Mutating a nanobody against a DUF4440 domain-containing protein

The target was a DUF4440 domain-containing protein from Chitinophaga: MNLTATASSMIIDFHVDIAKWFRADESLSKDQLLQYFSADFHMEGPGGNTMGLSELAAWLPVAQGSRPDIVITIDKLEVFSTFHHTLAYYEEKQEMKDKTTVRRSSAVFRMEDGKLKWWQLKEEWI

The starting nanobody, numbered sequentially along its chain, was: QVQLQESGGGLVQAGGSLRLSCAASGNIRNLDFMGWYRQAPGKEREFVAGIRWDGSTKYADSVKGRFTISRDNAKNTVYLQMNSLKPEDTAVYYCAVYLRLDPNDPNQDQYWGQGTQVTVSS

A model of the two together, with the target as the first chain:
């Protein structure tokens, strides 16, 4: 398994999926979105708010349909693996009708039961 | 900081009704979403119902047709009318609100109440 290629695909695919969720695309379920993440997942958003997996799951109904015109673009994606983890850095641009934001993300993935999972995420405004 | 005060929980027989209230106070500008979650012992917290500032609503499938959410924007209060209660509705019910801190910040602050017990006897 090429872990850097797998993590790269996960990052791209998740952002396609979460954009669909923001647009209320009914082809996705909450469980499909949660499958990307470790049970021990933890993140810090660009405003400093933190979430684990249970808070992310609680947030998904709030997020659904909340940004009907969003376009998400991933740029400057760099991924590399250590002996124990796969690390990624990327920029996420979110474009809406009247505003654009860009954040820098630092992500850590780890293997769990033969599947690569998102374990840690930190986002910062740029 | 946002403070949330839930009320209206209690013990009720199956088939009965309760109305929960949650009043938000403090730094409550830009309240976007108000809602209810519940957690039964040994289970994960689950979404029950939510309402946006424009009045649009969402419900978990397990409560559709039995529960009605509403809000009073002048009082920053959300209500959950629970009808046709079943023992399976027994849980601690938590009020949650989500704010936008900054129009350019796509993440929202979330705040939770302390919870109110609802017990439905058979």

All structures and effects on binding were predicted by computation, not measured.

The first mutant carried P106→G in CDR3 of the starting nanobody, which served as the template until a better design replaced it. With this mutation, predicted affinity for the target decreased. The proline had rested against target W125, whereas the glycine mutant could not be placed reliably on the target. Glycine removes a nonpolar ring and frees the backbone, so either lost packing or a looser loop may have been responsible.

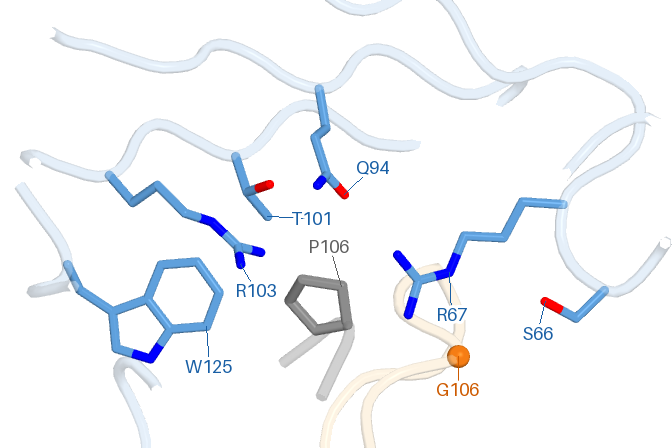
P106→G overlaid on the template's pose, with the old side chain gray, the new residue orange and target residues, including R103 and W125, blue. Throughout, dashed lines are the polar contacts of just the one model drawn; the description keeps to bonds found in a majority of the models.

For R52→Q in CDR2 together with R100→E in CDR3, predicted binding was far lower. R52 had donated a hydrogen bond to the backbone of target V62, while R100 lay near the like charge of target K99. Reversing that charge might have relieved repulsion, but no dependable complex emerged, and the loss could not be assigned to either mutation.

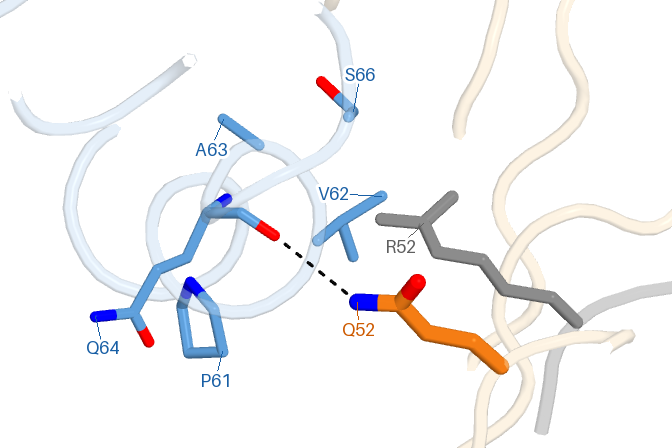
R52→Q beside target P61, V62 and Q64.

For the mutant with R100→L and N104→D, both in CDR3, predicted affinity relative to the template fell sharply. Leucine removed the positive charge near target K99, and aspartate replaced an asparagine that had only grazed target W125. The binding geometry became uncertain, and the old contacts did not explain so large a loss.

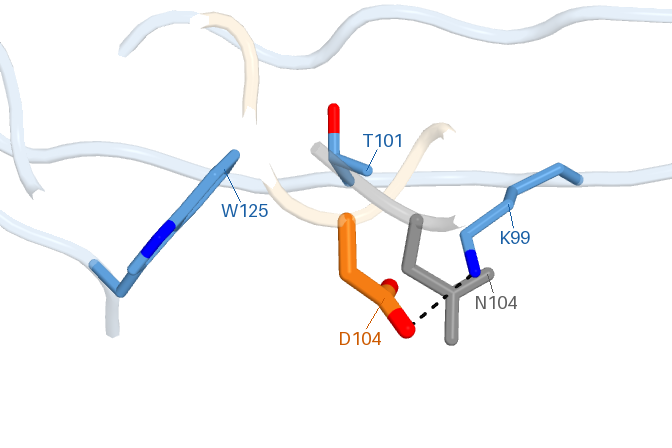
N104→D near target K99, T101 and W125.

The CDR3 pair L101→I and N107→L improved predicted affinity. Binder residue 101 made no lasting contact in either form. N107 had skimmed target G45, P46 and E123, whereas L107 lay against target M43, E44, G45, N49, T50 and M51, with its backbone hydrogen bonded to N49. Binder P106 left target W125 and formed a backbone hydrogen bond to target W59. Closer seating of the loop plausibly helped, although neither mutation was tested alone. Both entered the template.

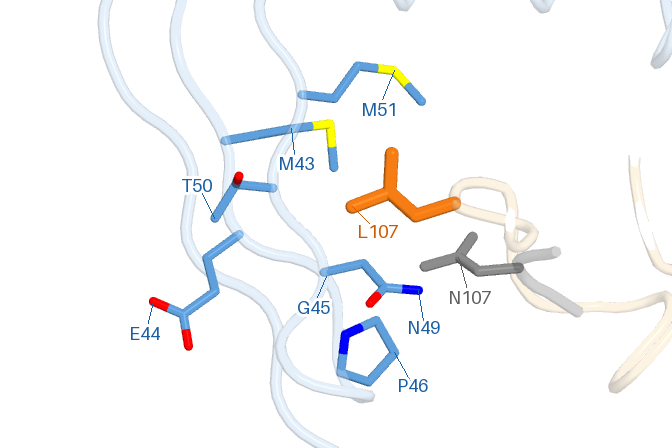
N107→L among target M43, G45, N49 and M51.

With L107→S, affinity was expected to stay about the same. Serine touched less of the target, but it retained packing on target N49 and M51, kept the backbone hydrogen bond and added a bond to the backbone of N49. Binder P106 gained contact with target M43, while hydrogen bonds from binder Y98 and P106 to target A58 and W59, respectively, disappeared. The gains may have offset the losses, suggesting that leucine's bulk was dispensable. The template kept L107.

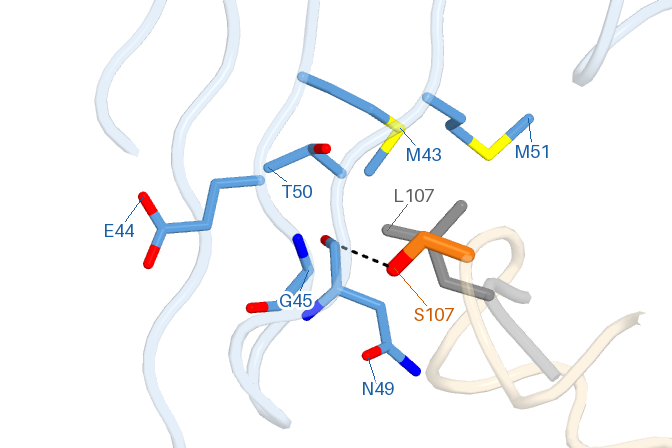
L107→S beside target M43, N49 and M51.

For F33→Y in CDR1, computed binding was much lower. Phenylalanine had packed against V62 on a target helix, and the mutant had no trustworthy bound arrangement. Tyrosine adds only a hydroxyl, which needs room and a hydrogen bonding partner. This particular template may have been unable to accommodate it, though the contacts could not establish that.

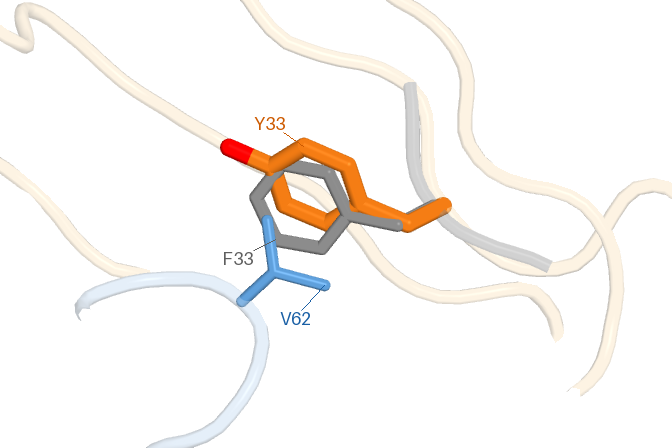
F33→Y overlaid on the template's pose next to target V62.

For the mutant combining F33→L with Y98→I in CDR3, predicted affinity fell far below that of the template. Both rings had touched target V62, and Y98 had also packed against target W59 and hydrogen bonded to the backbone of target A58. No convincing complex was found. Leucine and isoleucine are hydrophobic but smaller and branched, so aromatic size or shape probably mattered at one or both positions.

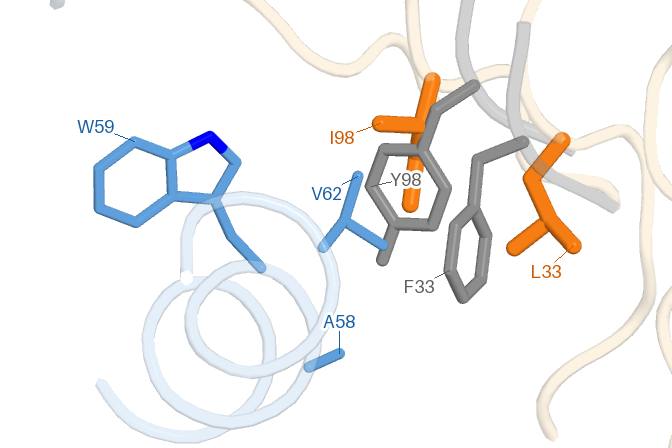
Y98→I and F33→L near target A58, W59 and V62.

Introducing D102→L and D109→I into CDR3 weakened predicted affinity. D102 had formed a salt bridge with target K99, and D109 a hydrogen bond with target N49. Their replacements instead packed against target W125 and N49, respectively. New contacts appeared elsewhere in the loop, but binder K58 lost its hydrogen bond to the backbone of target Q64. The additions apparently did not repay the lost polar interactions, though the share of each mutation was unknown.

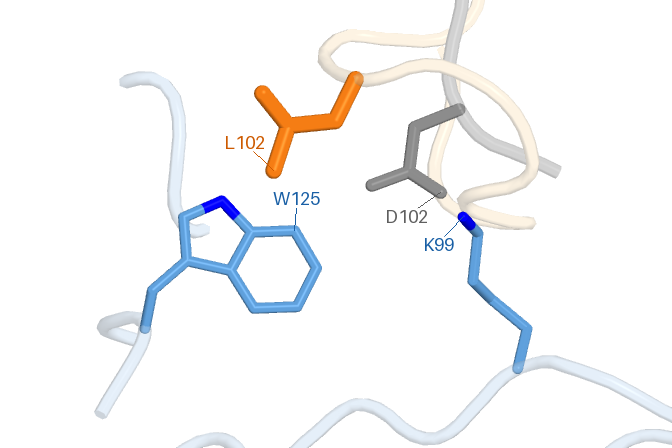
D102→L with target K99 and W125.

With Y98→F and N104→D, predicted affinity increased greatly. F98 gave up tyrosine's hydrogen bond and its contact with target W59, packing against target A58 and V62. N104 had touched target M96 and T101 and made a backbone hydrogen bond to target R103, whereas D104 formed a salt bridge with target K99 and lay against target T101 and W125. Binder D105 also gained a salt bridge, to target R103, and binder K58 bonded to the backbone of target P61.

Pairing an acidic loop with this basic patch was a plausible source of the gain. However, N104→D had also been present in the poor mutant containing R100→L, and neither mutation here was isolated. Both were carried into the template.

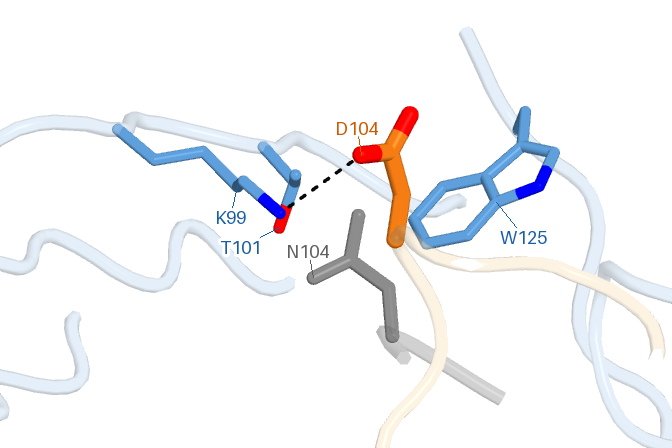
N104→D near target K99, T101 and W125, with the previous binder overlaid on the new pose.

For D105→L with P106→I in CDR3, modelled binding was lower. D105 had packed against target P46 and W125 besides pairing with target R103, and P106 had touched target F22. In the mutant, L105 met target R67 and took over the backbone hydrogen bond to target W59, against which I106 packed. Loss of the salt bridge, of proline's rigidity or of both probably outweighed these contacts.

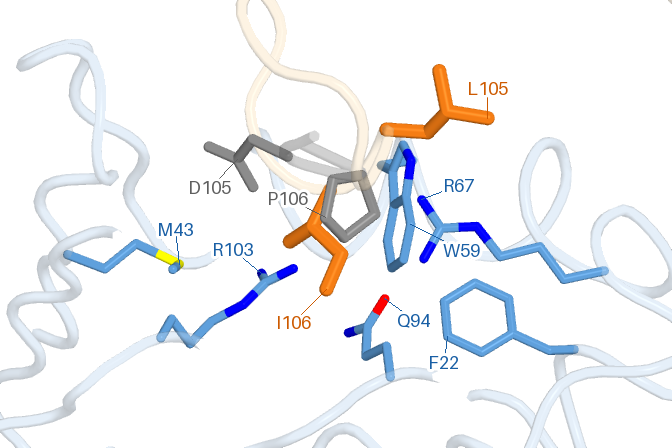
D105→L and P106→I near target F22, W59, R67 and R103, with the previous binder overlaid on the new pose.

For the mutant bearing F98→H and R100→S, computed affinity relative to the template fell steeply. Histidine put a more polar ring where phenylalanine had met target A58 and V62, and serine removed a positive charge then close to target R67. The complex could not be modelled with confidence. Poorer nonpolar packing was one possible cause, but every mutant lacking R100 had fared badly, so the arginine may have had a role that its contacts did not reveal.

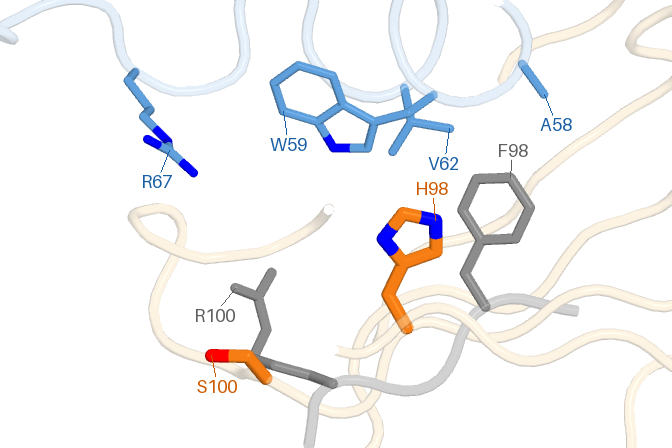
F98→H and R100→S with target A58, V62 and R67.

Together, D105→H and L107→H weakened predicted affinity. H105 still touched target W125 but lacked the salt bridge to target R103. H107 stayed on target M43, exchanging leucine's contacts with target M51 and W59 for packing on target G45 and P46 and a hydrogen bond to target E123. Neighbouring loop residues also lost packing. The result again suggested a value for the charge of D105, without isolating it.

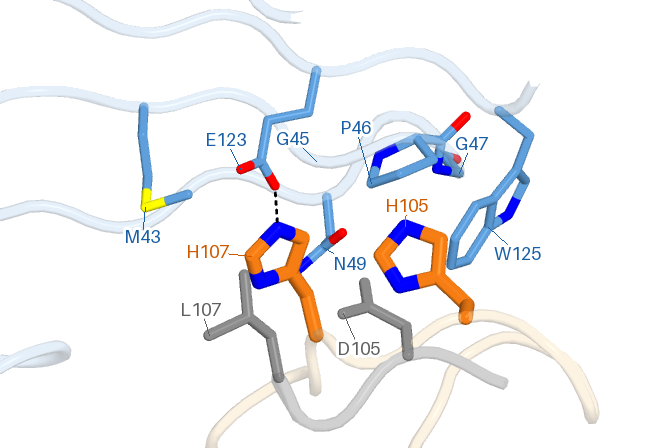
D105→H and L107→H among target M43, P46, E123 and W125.

With D109→K alone, affinity for the target was predicted to increase, and this mutant became the template. Aspartate had hydrogen bonded to target N49, which lysine hardly reached, so the contacts did not explain the gain. A longer-range electrostatic effect, or a changed conformation of the aspartate-rich CDR3, was possible.

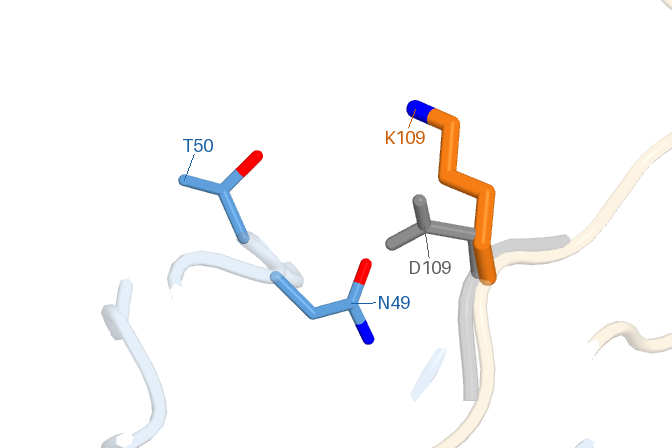
D109→K beside target N49 and T50.

For D102→S, predicted binding was roughly steady. Aspartate had packed against target G47 and W125 and hydrogen bonded to the latter, while serine merely brushed W125. Binder Q108 also lost its hydrogen bond to target W59. These interactions seemingly contributed little net benefit, as can happen when polar groups bond equally well to water. The template retained D102.

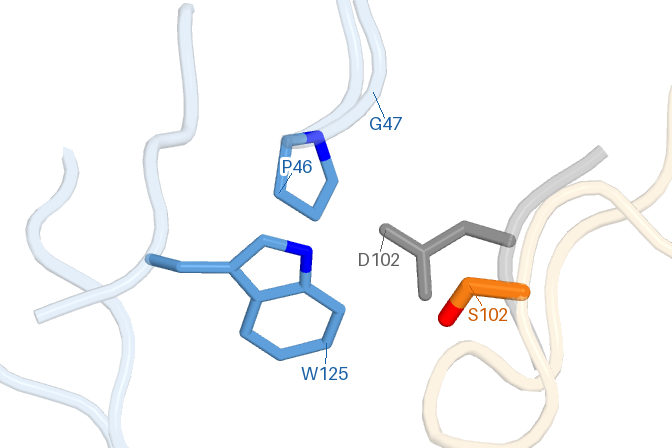
D102→S near target P46, G47 and W125.

For the mutant with F33→Y and the CDR3 mutation Q108→H, predicted affinity stayed about level with the template, which was kept. Y33 packed against target V62 as phenylalanine had. H108 preserved a hydrogen bond to target W59 and added packing there, but lost the backbone bond to target N49. A hydrogen bond to the backbone of target Q64 passed from binder R52 to binder K58. The earlier cost of F33→Y thus appeared to depend on context, eased either by H108 or by the mutations adopted in between.

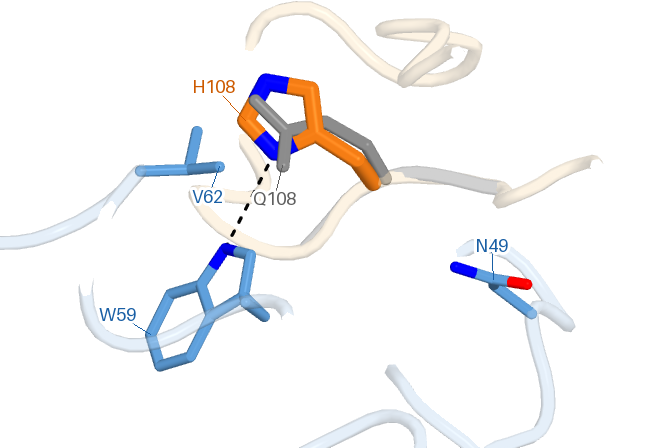
Q108→H beside target N49, W59 and V62.

The best design carried Y98→F, L101→I, N104→D, N107→L and D109→K, and was predicted to bind far better than the starting nanobody, in a confidently modelled complex. Its sequence was: QVQLQESGGGLVQAGGSLRLSCAASGNIRNLDFMGWYRQAPGKEREFVAGIRWDGSTKYADSVKGRFTISRDNAKNTVYLQMNSLKPEDTAVYYCAVFLRIDPDDPLQKQYWGQGTQVTVSS

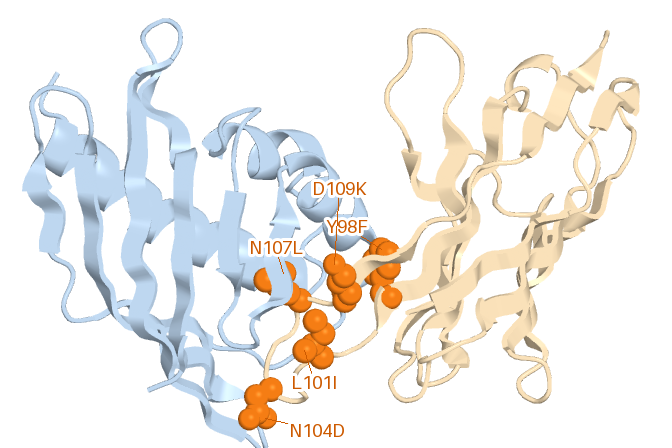
The final complex, with the target pale blue, the binder pale orange and the side chains that differ from the start as orange spheres.

Overall, the predictions favored a binder that covered the helical target surface at A58, P61 and V62 with aromatic side chains, namely F33 and F98 together with framework Y37, F47 and W112. Binder R52 and K58 added hydrogen bonds to the nearby target backbone. In CDR3, the favored arrangement set acidic D104 and D105 against target K99 and R103, P106 against target F22, and L107 against target M43, M51 and W59. Serine was tolerated at binder position 102 or 107, and lysine was preferred to aspartate at 109 despite making little contact.

The predictions disfavored glycine at binder position 106, and tyrosine at 33 was a risk that depended on the template. On the less direct evidence of paired mutations, they also argued against aliphatic residues at both 33 and 98, histidine at 98, removal of R52 or R100, and trading the loop's salt bridges for nonpolar packing.